Interviewer: The target is a bacterial ATP synthase F1 complex delta/epsilon subunit N-terminal domain-containing protein.

Target sequence: MFLDVTMLSPVGVLFEGRARSVIVPGEQGEFEIMPFHKRILSRLVSGQLHIDEKSFPVHRGIIKVNQNRVTIVAEEE

Starting nanobody, numbered sequentially: DVQLVESGGGLVQPGGSLRLSCVASGFTFSKYEMGWVRQAPGKGLEWVSYIFQLGTTIYADSVEGRFAISRDNAKNTLYLQMNRLKPEDTAVYYCAKEYLGLGITEEELRPIAGQGTQVTVSS

The two are predicted to dock like this:
């Protein structure tokens, strides 16, 4: 059970690969994406984004999820 | 007051291209994320694309690879280059300030978007 994750920033690709979970700082609080998550498009706010055990600071961003494909676009500040 | 004026729509054959423009005033354009939404005849609003202050972009799956959003902060202008147009791209296209929202209503969109520009893709 894996997500296919791509995380992009203005400076390039921050992550590209498979992951078991992604935890993101959403507008209504932190939430987790696991395999077979429903399709979403959500804004990210300041906080820490986790792709499995890796952590990335985010100031603003977007997460798009469809059929285990996760696209994250983020700016650090 | 936020003012956004879309232009560049028209009638085009399938496979064709159009470039939409949106001239902004009433706010510091460079400090805000901007986006495009569209509304097909008889349908709800559909998010198309978004661009961040530093130029990072994201697209709806239905247009990825065909459309390109860009901005020119010196001209307070947002662009949408639409290539390989399909009949299902037929819609009124709206430029919106800070907009990101599945499920936004027309009433919620009206104060943060322009009047729209019609794109019709038909043979």
């Amino acid at each position: 059970m894996f997500l296919d994750v791509t995380m992009l920033s203005p400076v390039g690709v921050l992550f590209e690969g498979r992951a078991r979970s992604v935890i993101v700082p959403g507008e209504q609080g932190e939430f987790e994406i696991m395999p077979f998550h429903k399709r979403i498009l959500s804004r990210l706010v300041s906080g820490q984004l986790h792709i499995d055990e890796k952590s990335f600071p985010v100031h603003r961003g977007i997460i798009k999820v469809n059929q285990n494909r996760v696209t994250i676009v983020a700016e650090e500040e | 007051d936020v003012q956004l004026v879309e232009s560049g729509g028209g009638l085009v054959q399938p496979g064709g291209s159009l470039r939409l423009s949106c001239v902004a005033s009433g706010f510091t354009f460079s400090k805000y994320e901007m986006g495009w939404v569209r509304q097909a005849p008889g349908k709800g609003l559909e998010w198309v694309s978004y661009i961040f202050q530093l130029g990072t972009t994201i697209y709806a799956d239905s247009v990825e690879g065909r459309f390109a959003i860009s901005r020119d902060n010196a001209k307070n202008t947002l662009y949408l280059q639409m290539n390989r147009l399909k009949p299902e791209d037929t819609a009124v296209y709206y430029c919106a300030k800070e907009y990101l929202g599945l499920g936004i209503t027309e009433e919620e969109l009206r104060p943060i978007a322009g009047q729209g520009t019609q794109v019709t893709v038909s043979s």

All structures and binding effects here are computed rather than measured.

The first step is E33P in the binder, whose E33 forms a salt bridge with target R43. Is affinity likely to rise or fall?

Designer: Likely to fall, and no reliable pose emerges. Proline removes the charge and constrains the backbone, and either could matter. The starting design remains our reference.

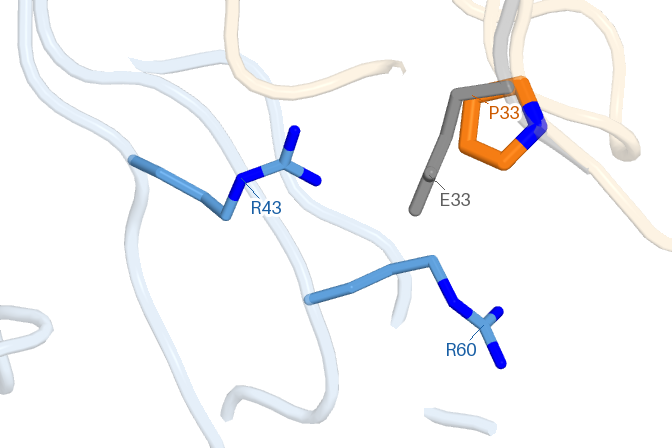
E33P laid onto the earlier pose near target R43 and R60, with the old side chain gray, the new one orange and target residues blue. Only one of the repeated predictions is pictured each time, with dashes for its possible hydrogen bonds; a bond that most other predictions lack is treated as absent in the text.

Interviewer: Next is F52N+G55N. F52 rests against target R60, G61, I62, V73 and E75, while G55 has no steady partner. Beneficial, detrimental or neutral?

Designer: Detrimental, as predicted, with the pose uncertain. Small, polar asparagine may cover that patch poorly, though losing glycine's flexibility could also hurt.

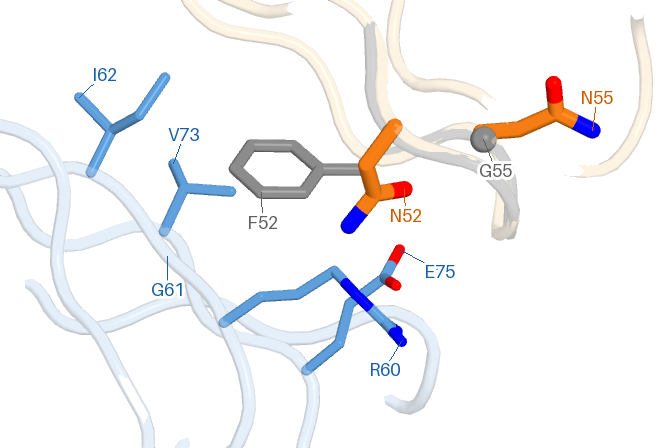
F52N+G55N laid onto the earlier pose, with target R60, G61, I62, V73 and E75.

Interviewer: Binder T56 touches target V73. Is binding better or worse with T56I?

Designer: Predicted to be worse. Isoleucine trades the hydroxyl for nonpolar bulk, but without a dependable pose the cause is unclear.

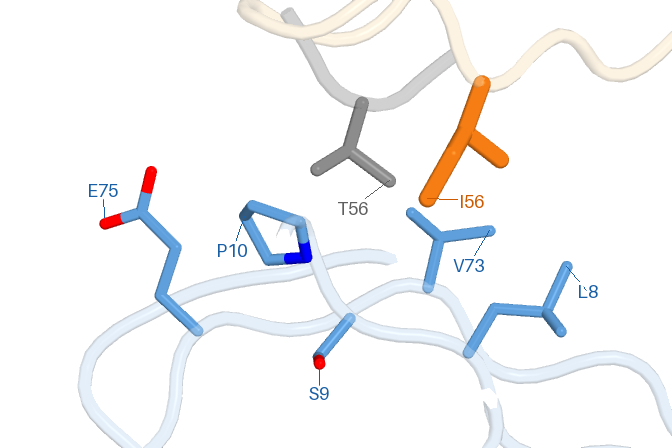
T56I beside target L8, S9, P10, V73 and E75.

Interviewer: E33I+I58L changes the partner of target R43 and a residue lying against target I62 and V73. Does it gain or lose affinity?

Designer: It probably loses, and its placement is unresolved. Removing the salt bridge is again a suspect, but I can't separate the swaps.

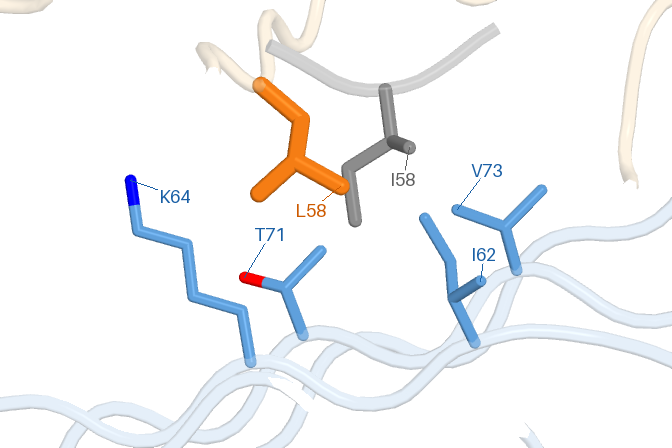
I58L beside target I62, K64, T71 and V73.

Interviewer: How would you label I58T+E98V? I58 covers target I62 and V73, and E98 has a backbone hydrogen bond with target R43.

Designer: Detrimental in the prediction, with no convincing pose. Threonine offers less nonpolar surface and valine removes an acid near an arginine, so either could be responsible.

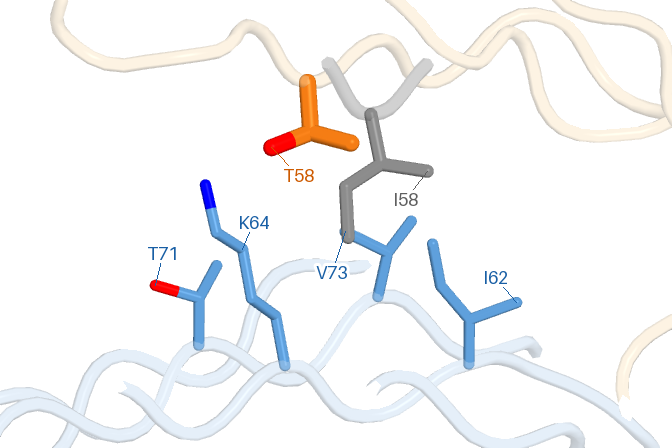
I58T beside target I62, K64, T71 and V73.

Interviewer: Binder L54 touches target P10 and E75, with a backbone hydrogen bond to the latter. Better or worse with L54P?

Designer: Worse, as modelled, so the reference is still the starting design. The pose is uncertain, but proline lacks a backbone NH and may be unable to keep that bond.

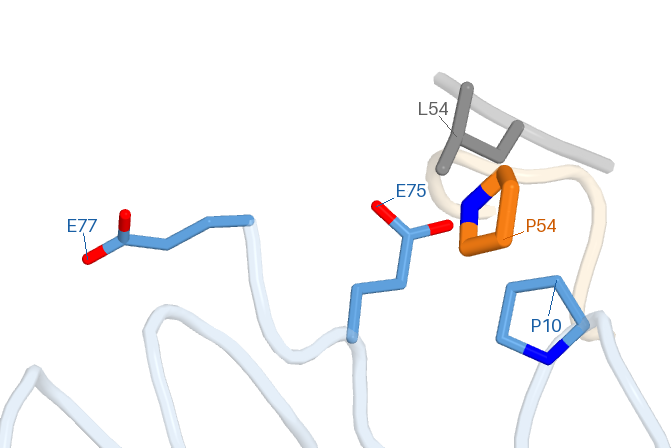
L54P laid onto the earlier pose, with target P10, E75 and E77.

Interviewer: L100V shortens a side chain contacting target L41, R43 and I62. Does affinity rise or fall?

Designer: It likely rises, and this becomes the reference. V100 keeps those partners and adds target S42, while binder L102 reaches target R39. The shorter side chain may let the loop settle closer.

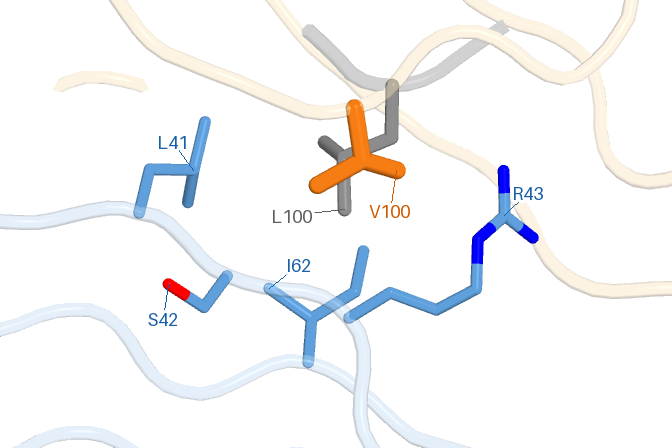
L100V beside target L41, S42, R43 and I62.

Interviewer: Binder T56 now touches target V73 and hydrogen-bonds to target E75. What is your verdict on T56L?

Designer: Predicted to be detrimental, so it is dropped. Leucine reaches target S9, P10 and V73 but gives up the hydrogen bond. Binder Y50 also loses its bond to target R43, and binder F52 and V100 leave target E75 and L41, respectively. Those losses may outweigh the new packing.

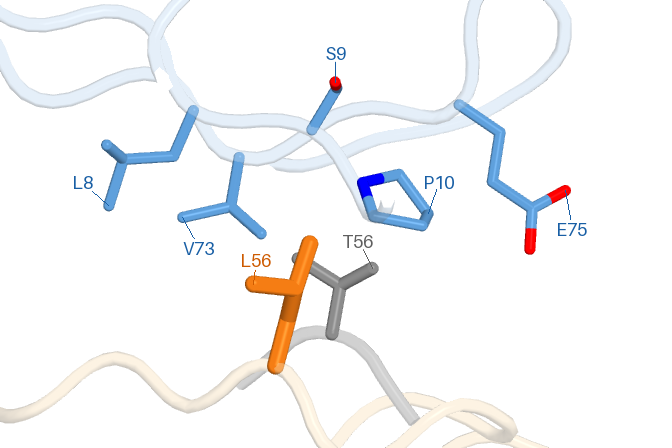
T56L beside target L8, S9, P10, V73 and E75.

Interviewer: Then comes F52M+I58L. F52 covers target R60, G61, I62, V73 and E75, and I58 shares I62 and V73. Better or worse?

Designer: Far better in predicted binding, and both swaps join the reference. M52 keeps the ring's partners except I62, while L58 adds target K64 and T71. Binder Q53 gains hydrogen bonds with target R60 and E75, and binder Y50 meets target L41 but loses its bond to R43. Flexible methionine and differently branched leucine may fit these strands better together, though neither can take the credit alone.

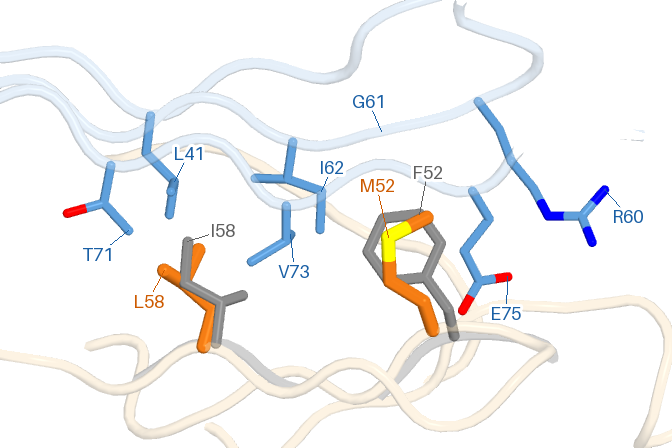
F52M+I58L beside target L41, R60, G61, I62, T71, V73 and E75.

Interviewer: In E98L+G101P, the glutamate has that backbone bond with target R43, and the glycine grazes target L41. Is affinity gained or lost?

Designer: A large loss is expected, with no trustworthy pose. Removing the acid or stiffening the backbone could disturb the loop carrying binder V100.

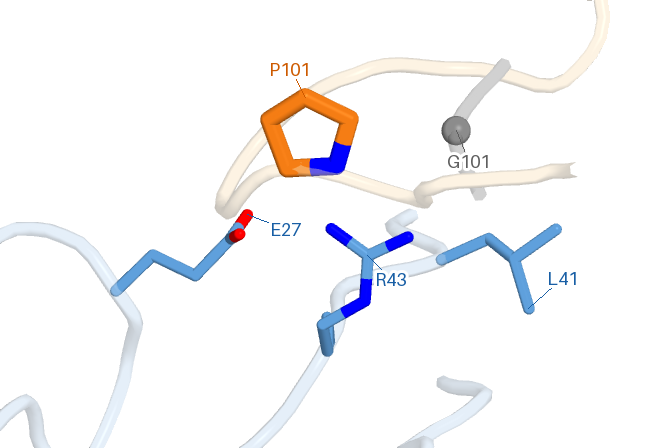
G101P laid onto the earlier pose, with target E27, L41 and R43.

Interviewer: How do you classify Q53E+T56H? Q53 lies against target R60 and hydrogen-bonds to it, T56 touches target L8, S9 and V73, and both bond with target E75.

Designer: Strongly detrimental, by prediction, and the pose is unsettled. An added acid might repel E75, or histidine's ring might disrupt the hydrogen bonds.

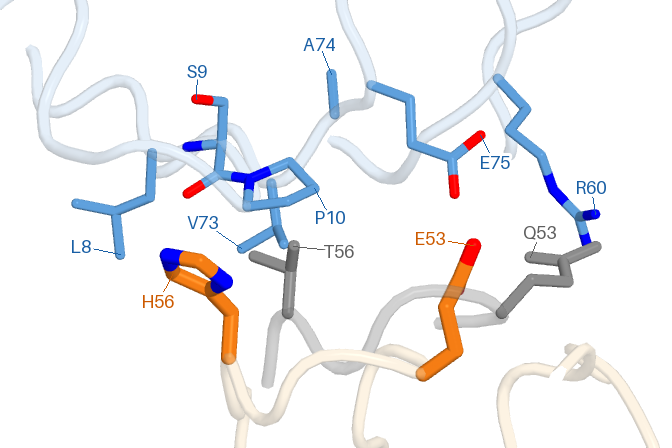
Q53E+T56H beside target L8, S9, P10, R60, V73, A74 and E75.

Interviewer: Binder G101 only brushes target L41. Is binding better or worse with G101F?

Designer: Computed to be far worse. The ring still hardly meets L41, and binder V100 loses its contact there. The loop may need glycine's small size or backbone freedom.

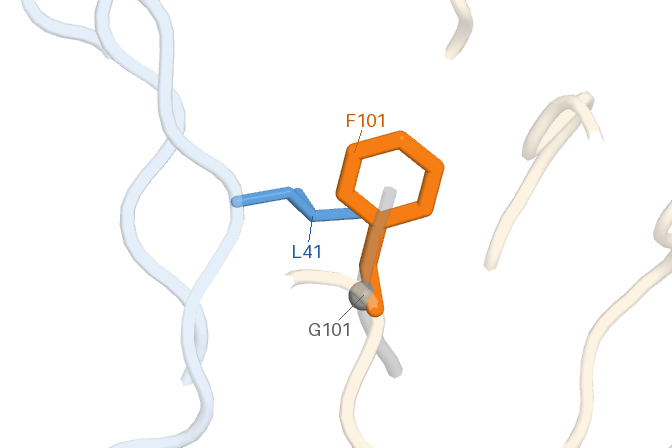
G101F beside target L41.

Interviewer: This step is T56L on the current reference, where T56 contacts target L8, S9 and V73 and bonds with E75. Gain or loss?

Designer: A likely gain in affinity, making this the reference. L56 keeps that packing and adds target P10 and A74, although binder positions 53, 55 and 56 lose hydrogen bonds to target E75. The same swap hurt before F52M+I58L, so that pair may position the loop to suit leucine.

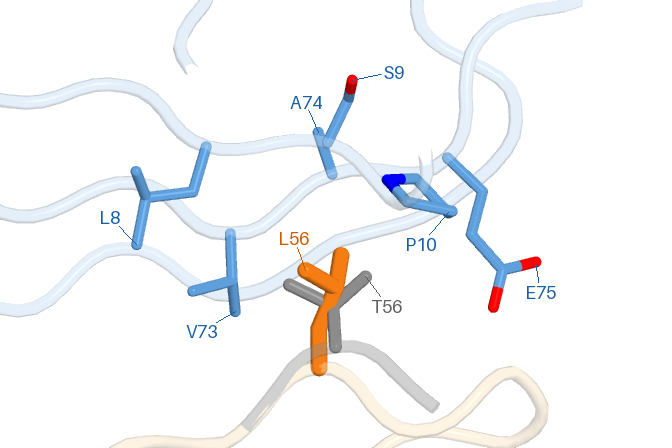
T56L beside target L8, S9, P10, V73, A74 and E75.

Interviewer: Which label fits L54F? L54 still touches target P10 and E75 and has its backbone bond.

Designer: Detrimental, as modelled. F54 adds target A74 but loses the bond to E75. Binder M52 and Q53 leave target R60, and M52 also leaves E75, suggesting that the ring displaces the loop.

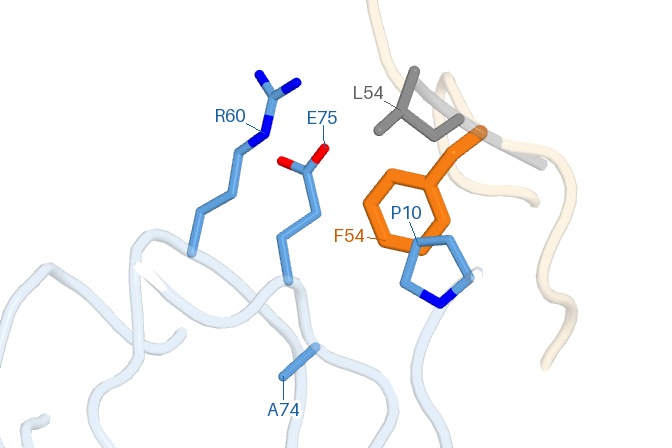
L54F beside target P10, R60, A74 and E75.

Interviewer: E33I+L54I replaces the acid paired with target R43 and the leucine on target P10 and E75. Better or worse?

Designer: Predicted binding is worse. I33 touches target I62, and binder E98 takes over the R43 salt bridge while losing its backbone bond. I54 keeps its packing but not its bond to E75. Either swap could explain the decline.

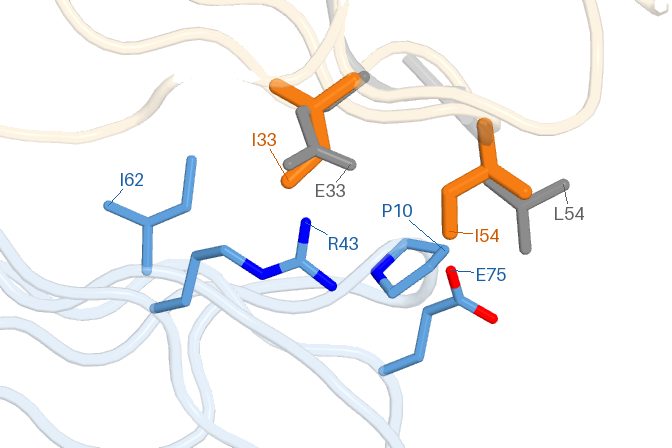
E33I+L54I beside target P10, R43, I62 and E75.

Interviewer: Binder L56 spans target L8, S9, P10, V73 and A74. Would L56F raise or lower affinity?

Designer: It is expected to lower it sharply. F56 loses L8 and A74, binder M52 and Q53 leave target R60, and binder L54 leaves target P10. The ring seems too bulky to sit as leucine does.

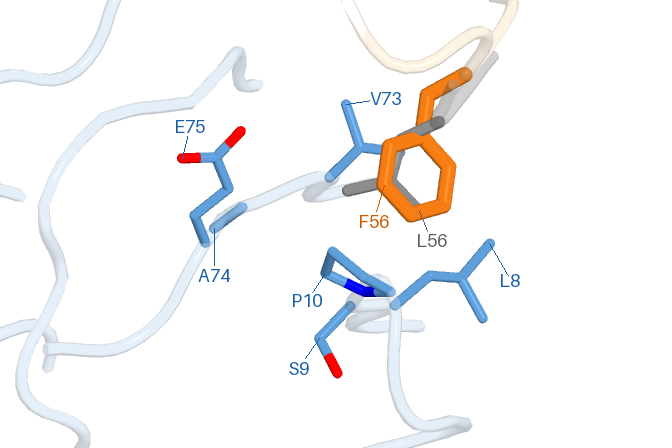
L56F beside target L8, S9, P10, V73, A74 and E75.

Interviewer: And your verdict on L54M+L56I? L54 holds target P10 and E75, and L56 spans that same patch.

Designer: Strongly detrimental in the prediction. M54 retains only P10, and I56 loses target L8 and A74. Binder M52 leaves target R60 and G61, and binder Y50 leaves target L41. Both replacements are nonpolar, so shape probably matters at one or both positions.

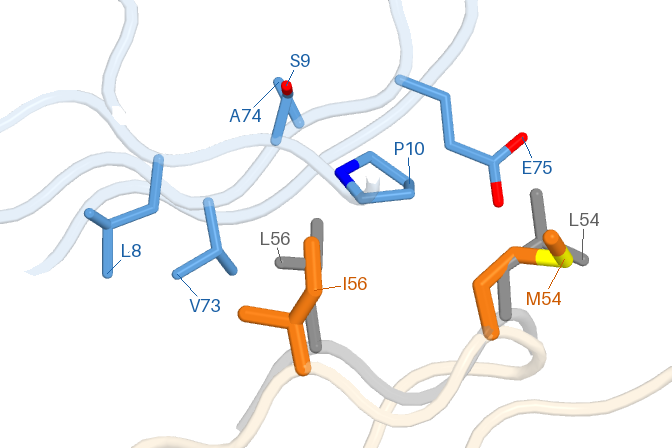
L54M+L56I beside target L8, S9, P10, V73, A74 and E75.

Interviewer: Binder Q53 leans on target R60. Is Q53G better or worse?

Designer: Far worse, as computed, so the reference stands. Glycine merely skims target E75, while binder Y50 and L56 lose target L41 and L8, respectively. Removing the side chain may both uncover R60 and loosen the loop.

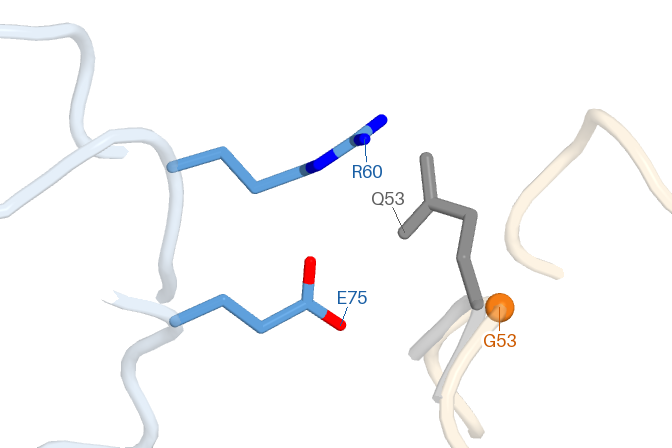
Q53G beside target R60 and E75.

Interviewer: Which design comes out best overall?

Designer: The one carrying F52M+T56L+I58L+L100V. Its predicted binding is far better than the starting design's, and its interface is modelled with confidence.

Final sequence: DVQLVESGGGLVQPGGSLRLSCVASGFTFSKYEMGWVRQAPGKGLEWVSYIMQLGLTLYADSVEGRFAISRDNAKNTLYLQMNRLKPEDTAVYYCAKEYVGLGITEEELRPIAGQGTQVTVSS

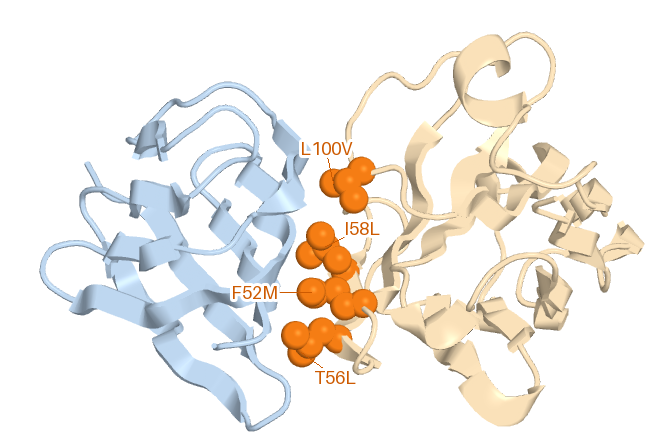
The final complex, with the target pale blue, the binder pale orange and the side chains of F52M+T56L+I58L+L100V as orange spheres.

Interviewer: What does this target want from a binder?

Designer: The predictions favor medium-sized nonpolar side chains of the proper shape. Binder M52 and L58 cover the target strands around I62 and V73, and L54 and L56 gather around target P10, with L56 helping only once that first pair is present. Binder V100 suits the target stretch from L41 to R43.

Around that packing, they favor keeping polar partners: binder E33 and E98 at target R43, Q53 against target R60, and the backbone bond from L54 to target E75. Binder D61 and E64 also pair with target K64 and R69, though no swap tests them.

They argue against rings or proline at binder position 54, isoleucine or phenylalanine at 56, glycine at 53, bulk at 101, and removing the acid at 33.